The target was sporulation protein YabP from Lachnospiraceae.

Target sequence: MQHRFVLEKRSRGQVSGVKDVRSFDEKVILLATEEGQITIKGEGLHVNLLDLEKGEVELSGKVDSVVYGERKGSGRKNESLMKRLFQ

Starting binder sequence: MVRIEIYDEDGEEESIWEFSDDILVGNLLLKIKDKTLSYKGTIYENGKEVEVEKENVKDGDIVDIKDFKFKIKFLN

Predicted complex (target, then binder):
């Protein structure tokens, strides 16, 4: 699936090409995508839809930053929680 | 709003799920009503789908799903 991030008014985001969701709370959302890990920081962040079969995430709230980075890895925990529970 | 802190068998925090309305995470549907949480769906255990379901989960409860502990906190 092709990765895309669409952000409207800094308050509504739609993300595709999502491989995994590592963690999400009202200040930080951490996603693994086809193009690397995304760290989304903000205030009042909410995940409204999370569909890992389609690789889609919808979020809302005030988005302060979206940063792409290298996949954060440790040798022991290469598989995410989502894979260990649902695959 | 509910915050779920998820810990592995060694007590280390693996993930945080925080949400304000019903959400589907993988094959697990989590519903919020009146400061209680319910969930229903499937997980994989030993290569097989296993149905899991629980109702009336409250603030401060700890739920064991597979090898993980899910600590439930309701936030205002």
């Amino acid at each position: 699936m092709q990765h895309r991030f669409v952000l409207e008014k800094r308050s509504r985001g739609q993300v595709s090409g999502v491989k995994d969701v590592r963690s999400f709370d009202e200040k930080v959302i951490l996603l693994a995508t086809e193009e690397g890990q995304i760290t989304i920081k903000g205030e009042g962040l909410h995940v409204n839809l999370l569909d890992l079969e389609k690789g889609e995430v919808e979020l809302s709230g005030k988005v302060d930053s979206v940063v792409y980075g290298e996949r954060k890895g440790s040798g022991r925990k290469n598989e995410s929680l989502m894979k260990r529970l649902f695959q | 709003m509910v915050r779920i802190e998820i810990y592995d068998e060694d007590g280390e925090e693996e993930s945080i799920w925080e949400f304000s309305d019903d959400i589907l995470v993988g094959n697990l549907l989590l519903k919020i009503k009146d400061k209680t949480l319910s969930y229903k769906g499937t997980i994989y255990e030993n290569g097989k789908e296993v149905e899991v379901e629980k109702e009336n989960v409250k603030d401060g409860d700890i739920v064991d799903i597979k090898d993980f502990k899910f600590k439930i906190k309701f936030l205002n």

Every structure and binding outcome here came from computation, not from experiment.

Scored Ile6→Tyr, Asp10→Phe and Tyr44→Val. Verdict: a loss in predicted binding. No reliable pose emerged. In the starting baseline, binder Ile6 had packed on target Leu81, Asp10 had formed a salt bridge with target Arg76, and Tyr44 had lain against target Phe86 and Gln87. Phenylalanine cannot form that salt bridge and valine offers less surface than tyrosine, though the combined test could not assign blame.

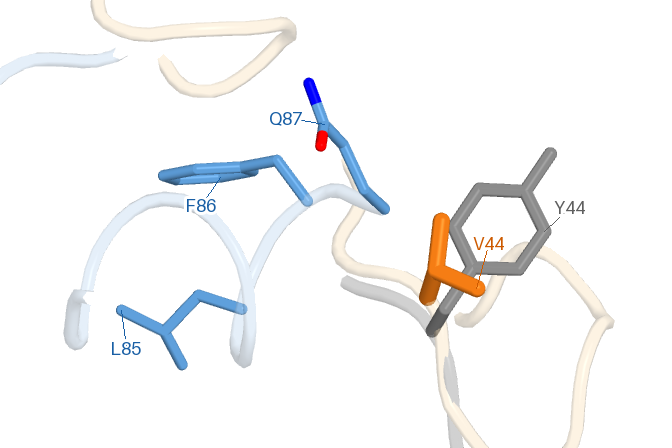
Tyr44→Val beside target Leu85, Phe86 and Gln87, with the old side chain gray, the new one orange and target residues blue. Dashes in these pictures mark polar contacts in a single prediction; only those that persist from model to model count as bonds in the text.

With Met1→Leu and Ile65→Glu, predicted binding went down. The candidate could not be placed with confidence. Binder Met1 had only grazed target Glu26, and Ile65 target Leu85. Those faint contacts explained little, although a charge replacing a hydrophobic strand residue may have unsettled the binder's fold.

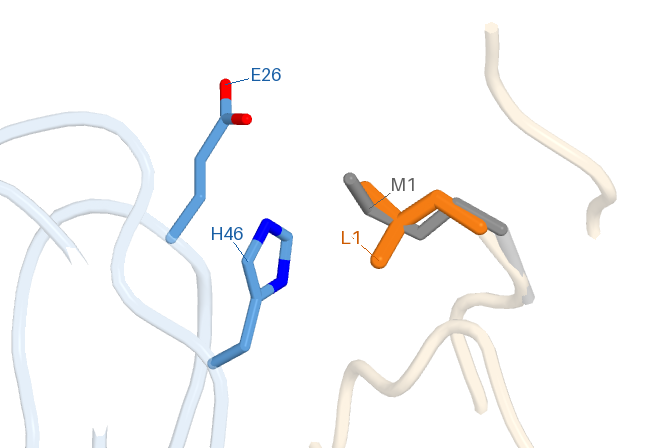
Met1→Leu overlaid on the baseline pose, near target Glu26 and His46.

Modelled engagement of the target by the Arg3→Thr, Asp8→Ala and Ile16→Tyr candidate waned. Its position on the target was uncertain. Threonine could not keep binder Arg3's salt bridge to target Asp25, while Asp8 had merely brushed target Arg76. Binder Ile16 had hydrogen-bonded to target Ser23 and Phe24 through its backbone, which tyrosine could in principle also do, so the missing charge pair was the more obvious suspect.

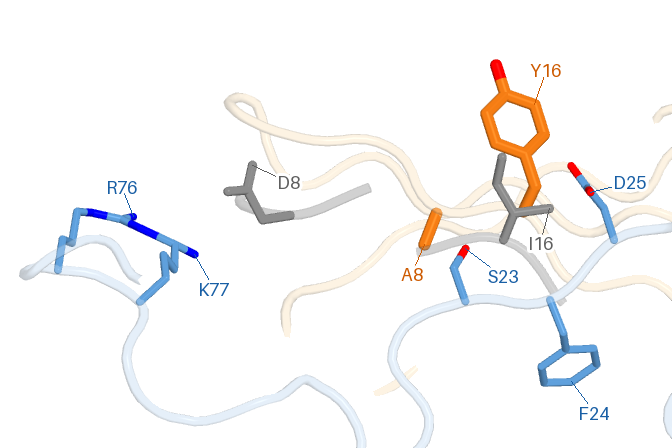
Ile16→Tyr and Asp8→Ala overlaid on the baseline pose, with target Ser23, Phe24, Asp25, Arg76 and Lys77.

The candidate with Ser15→Ala, Phe68→Tyr and Phe70→Glu was predicted to bind worse. Again no dependable pose was found. Alanine lacked the hydroxyl that binder Ser15 had offered to the backbone of target Arg22. Binder Phe68 had packed on the target helix at Leu81, Arg84 and Leu85, with Phe70 just reaching Leu85. Adding a hydroxyl and a carboxylate beside these leucines probably suited them poorly.

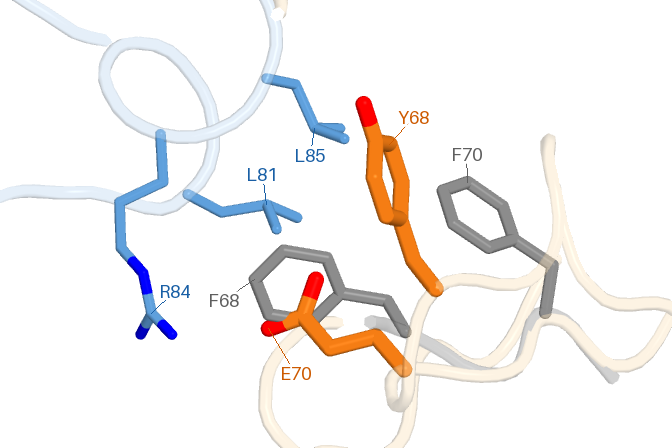
Phe68→Tyr and Phe70→Glu overlaid on the baseline pose, with target Leu81, Arg84 and Leu85.

Introducing Trp17→His and Phe68→Gln decreased the computed affinity. The model could not settle on a complex. Binder Trp17 had bridged target Phe24 on a strand and Leu81, Met82, Leu85 and Phe86 on the helix, where Phe68 also rested. Smaller, more polar side chains would be expected to leave this oily surface poorly covered.

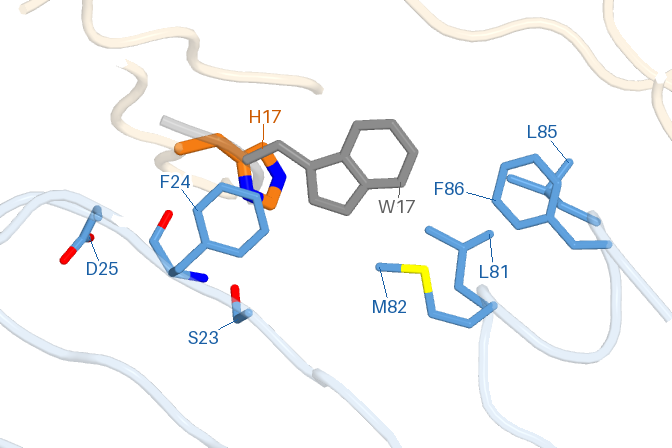
Trp17→His overlaid on the baseline pose, among target Phe24, Leu81, Met82, Leu85 and Phe86.

Scored Ile16→Thr, Val25→Thr and Phe68→Leu. Verdict: weaker predicted binding, with no trustworthy pose. Threonine at binder position 16 could still offer backbone bonds, but at 25 it put a hydroxyl where valine had packed on target Met82 and Phe86. Leucine at 68 kept the hydrophobicity without the ring. Any of the three might have contributed, and the starting design remained the baseline.

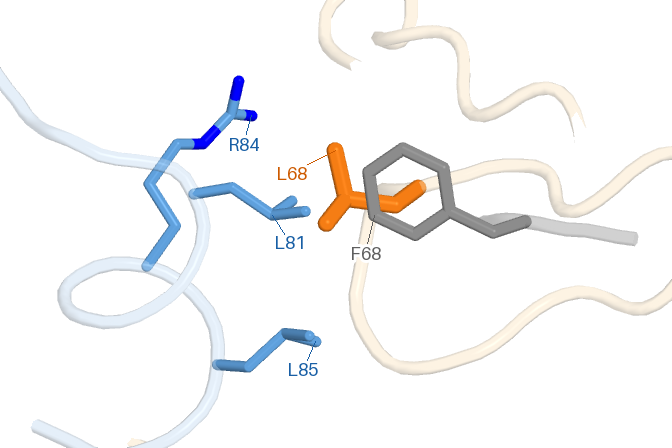
Phe68→Leu beside target Leu81, Arg84 and Leu85.

With Ser15→Leu, Asp21→Lys and Leu24→Tyr, predicted binding went up sharply. Binder Leu15 traded serine's hydrogen bond for packing on target Arg22, Leu81 and Met82. Lys21 rested on target His46, whereas aspartate had had no lasting partner. Binder Leu24 had scarcely reached target Leu50, but Tyr24 packed on Leu49 and formed backbone hydrogen bonds with Asn48 and Leu50, as paired strands do.

The pose also shifted. Binder Asp8 and Glu13 gained salt bridges to target Arg84, while Ile6, Trp17 and Val25 each lost a helix contact. Wider hydrophobic coverage and the added strand pairing plausibly outweighed those losses, though no mutation was tested alone. All three entered the baseline.

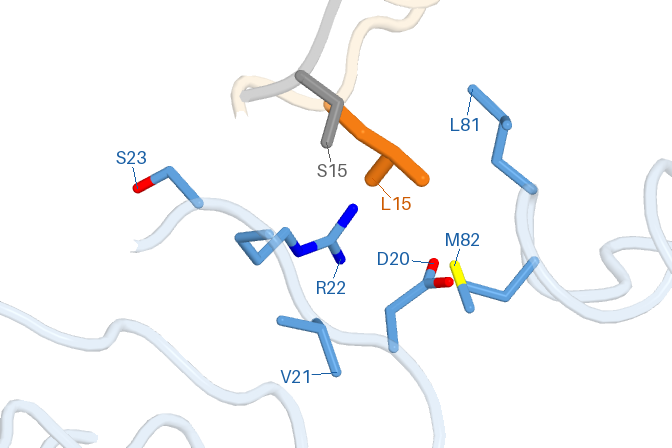
Ser15→Leu with target Asp20, Val21, Arg22, Ser23, Leu81 and Met82.

Modelled engagement by the Glu14→Lys, Ile43→Leu and Lys66→Phe candidate fell steeply. No convincing pose remained. Binder Lys66 had hydrogen-bonded to the backbone of target Arg84, Leu85 and Gln87 at the end of the helix, which a phenyl ring cannot do. Binder Glu14 had only skimmed target Arg22 and Leu81, and Ile43 target Leu85 and Phe86, though lysine at 14 might also have repelled the arginine. The baseline stood.

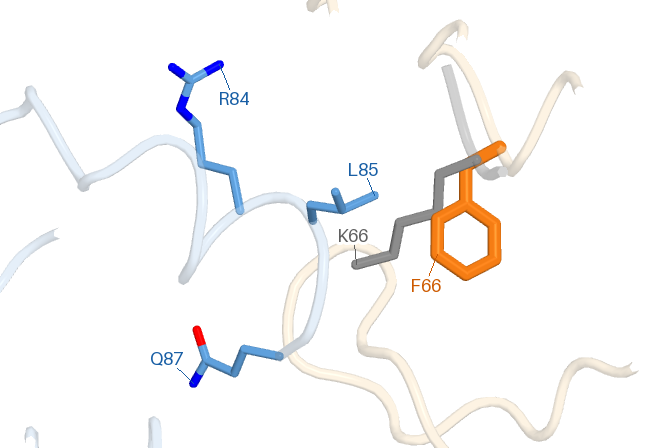
Lys66→Phe overlaid on the baseline pose, with target Arg84, Leu85 and Gln87.

The candidate with Phe19→Met, Ile23→Phe and Lys66→Asn was predicted to bind better. Binder Phe23 kept isoleucine's packing on target Phe24 and Val47, and reached Asn48 and Leu49 in place of Leu50. Met19 touched target Phe24 more lightly than the ring had, and Asn66 retained one backbone hydrogen bond, to target Leu85. Binder Ser20 and Lys21 gained hydrogen bonds to target His46, while a few packing contacts elsewhere lapsed. The larger ring at 23 may have covered the target's strands better, but the gain belonged to the set, which was carried forward.

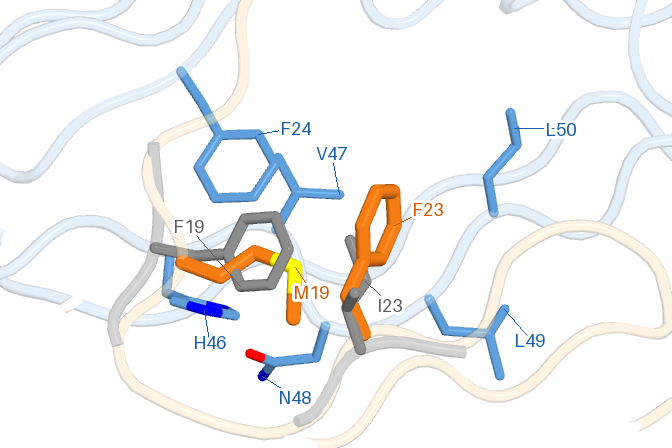
Ile23→Phe and Phe19→Met with target Phe24, His46, Val47, Asn48, Leu49 and Leu50.

Introducing Glu14→Asn increased the computed affinity. Binder Glu14 had made only glancing contact with target Arg22, and asparagine did likewise with Arg22 and Leu81. Neighbouring Glu13 gained packing on target Lys77. These small changes did not clearly explain the improvement. Asn14 joined the baseline.

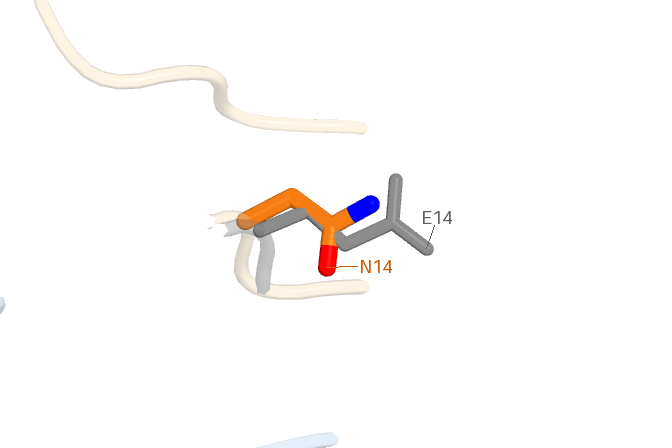
Glu14→Asn, with no target residue close enough to be drawn.

Scored Ile32→Val and Val63→Ile. Verdict: a gain in predicted binding. Neither binder position had steady contact with the target before or after. Contacts with target His46 passed from the backbone of binder Ser20 and Lys21 to that of Asp22, with added packing from Met19, and Glu13 let go of target Lys77. Moving a methyl group between two strands may have adjusted the binder's own packing, an indirect effect at most. Both mutations were kept.

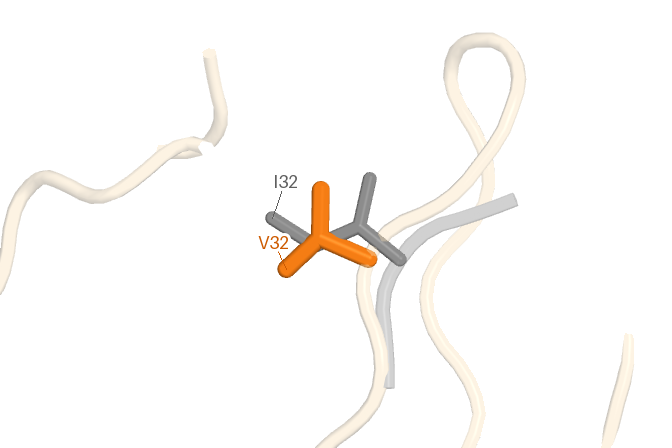
Ile32→Val, with no target residue near enough to be shown.

With Glu13→Leu, Glu18→Arg and Val25→Asn, predicted binding dropped greatly. The complex could not be modelled reliably. Binder Glu13 had packed on target Leu81, and Glu18 had paired backbones with target Phe24 while sitting near the like-charged Asp25. Leucine and arginine looked like reasonable partners there. Asparagine, however, put a polar amide where binder Val25 had packed on target Leu52 and Phe86. That was a plausible cause, and it could have masked any benefit from the other two.

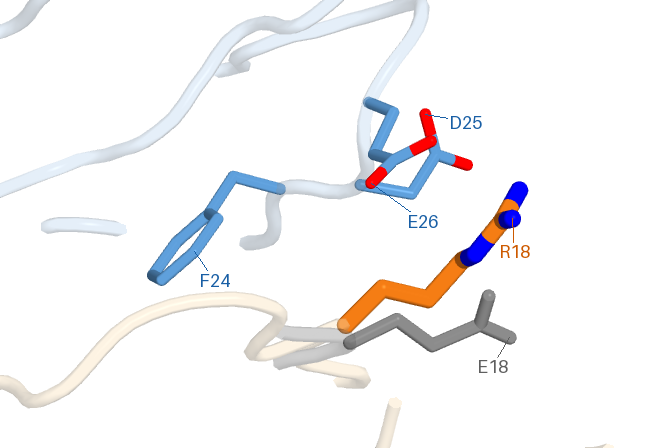
Glu18→Arg overlaid on the baseline pose, with target Phe24, Asp25 and Glu26.

Modelled engagement by the Glu9→Val candidate weakened drastically. It had no credible pose. Binder Glu9, in an acidic loop, had formed a salt bridge with target Arg84, which valine cannot do. Since this mutation stood alone, the loss was its own, probably through the missing charge, although a branched side chain might also have strained the loop.

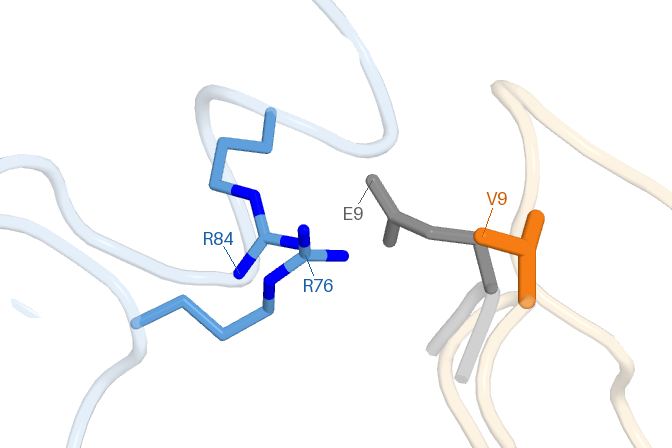
Glu9→Val overlaid on the baseline pose, with target Arg76 and Arg84.

The candidate with Asn14→Glu, Lys21→Glu and Phe23→Ile was predicted to bind far worse. Binder position 14 stayed marginal, and Glu21 still packed on target His46. Ile23 held target Phe24 and Val47 but gave up the ring's contacts with Asn48, Leu49 and Leu50. Binder Ile6 also lost target Leu85, and Trp17 lost Phe86 while gaining Val21. The result fitted a preference for the larger residue at 23, but it also undid the helpful mutation at 14 and reversed a charge at 21.

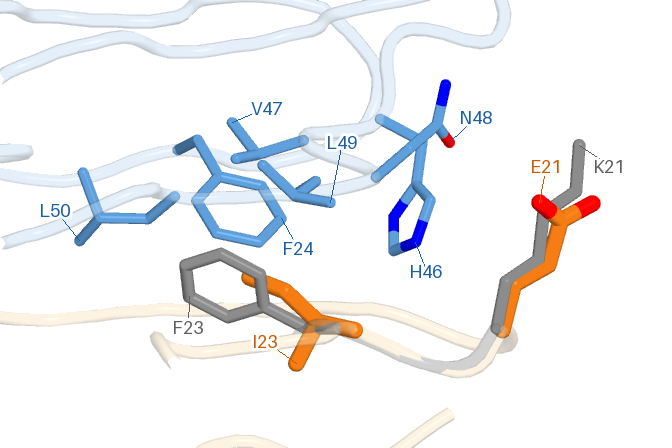
Phe23→Ile and Lys21→Glu with target Phe24, His46, Val47, Asn48, Leu49 and Leu50.

Introducing Ile6→Leu greatly decreased the computed affinity. Binder Ile6 had packed on target Leu85, which leucine hardly reached, and Trp17 lost its contact with target Phe86. The two side chains are isomers, so shape seemed to matter more than hydrophobicity. Isoleucine branches next to the backbone, which suits a strand and may have supported the surrounding packing.

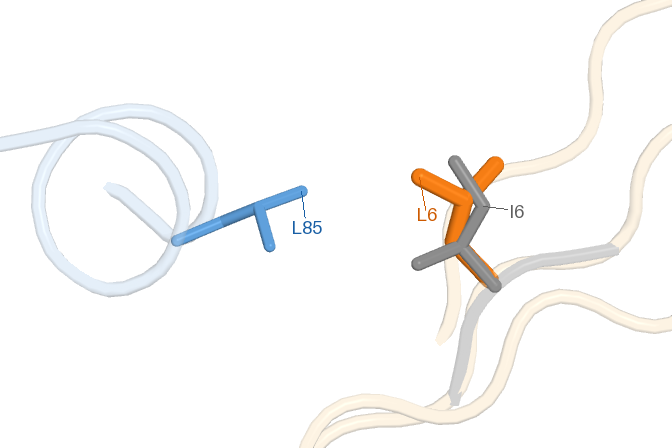
Ile6→Leu beside target Leu85.

Scored Phe68→Leu, this time alone. Verdict: a large loss in predicted binding. Binder Phe68 had spanned target Leu81, Arg84 and Leu85, whereas leucine reached only Leu85. Binder Ile6 lost its packing on Leu85, and Trp17 and Tyr44 lost contacts with target Phe86. New contacts from binder Leu15 to target Asp20 and from Asn66 to the backbone of target Arg84 did not compensate. The ring appeared to steady the whole helix patch, consistent with the losses in every earlier candidate that replaced it.

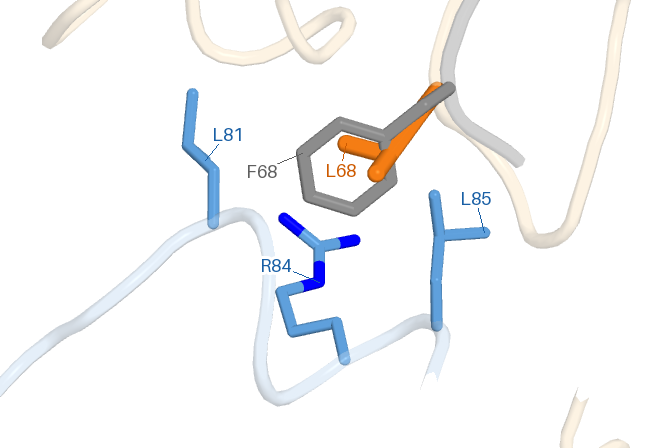
Phe68→Leu against target Leu81, Arg84 and Leu85.

The best design was the baseline completed by Ile32→Val and Val63→Ile, which also carried Glu14→Asn, Ser15→Leu, Phe19→Met, Asp21→Lys, Ile23→Phe, Leu24→Tyr and Lys66→Asn. It was predicted to bind far better than the start, with a confidently modelled interface.

Final binder sequence: MVRIEIYDEDGEENLIWEMSKDFYVGNLLLKVKDKTLSYKGTIYENGKEVEVEKENVKDGDIIDINDFKFKIKFLN

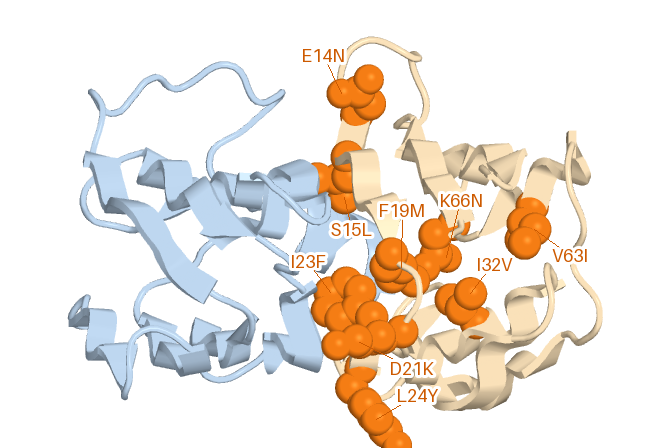
The whole final complex, with the target pale blue, the binder pale orange and side chains that differ from the start as orange spheres.

The predictions favored close hydrophobic coverage of the target helix at Leu81, Met82, Leu85 and Phe86. Single mutations supported phenylalanine at binder position 68 and isoleucine at 6, while the evidence for Leu15, Trp17, Val25 and Phe70 came from contacts and combined mutations. Along the target's strands, the favored design paired the backbone of binder Ile16 and Glu18 with target Arg22 and Phe24, and that of Tyr24 and Gly26 with target Asn48 and Leu50, with the ring of binder Phe23 covering target Phe24 and Val47.

At the edges, the predictions favored an acidic binder loop, especially Glu9, facing target Arg84 and Arg76, along with asparagine at 14 and a hydrogen-bond donor at 66. They argued against removing the Glu9 charge, putting polar side chains against the target's hydrophobic helix face, or treating leucine as interchangeable with a well-fitted isoleucine or phenylalanine.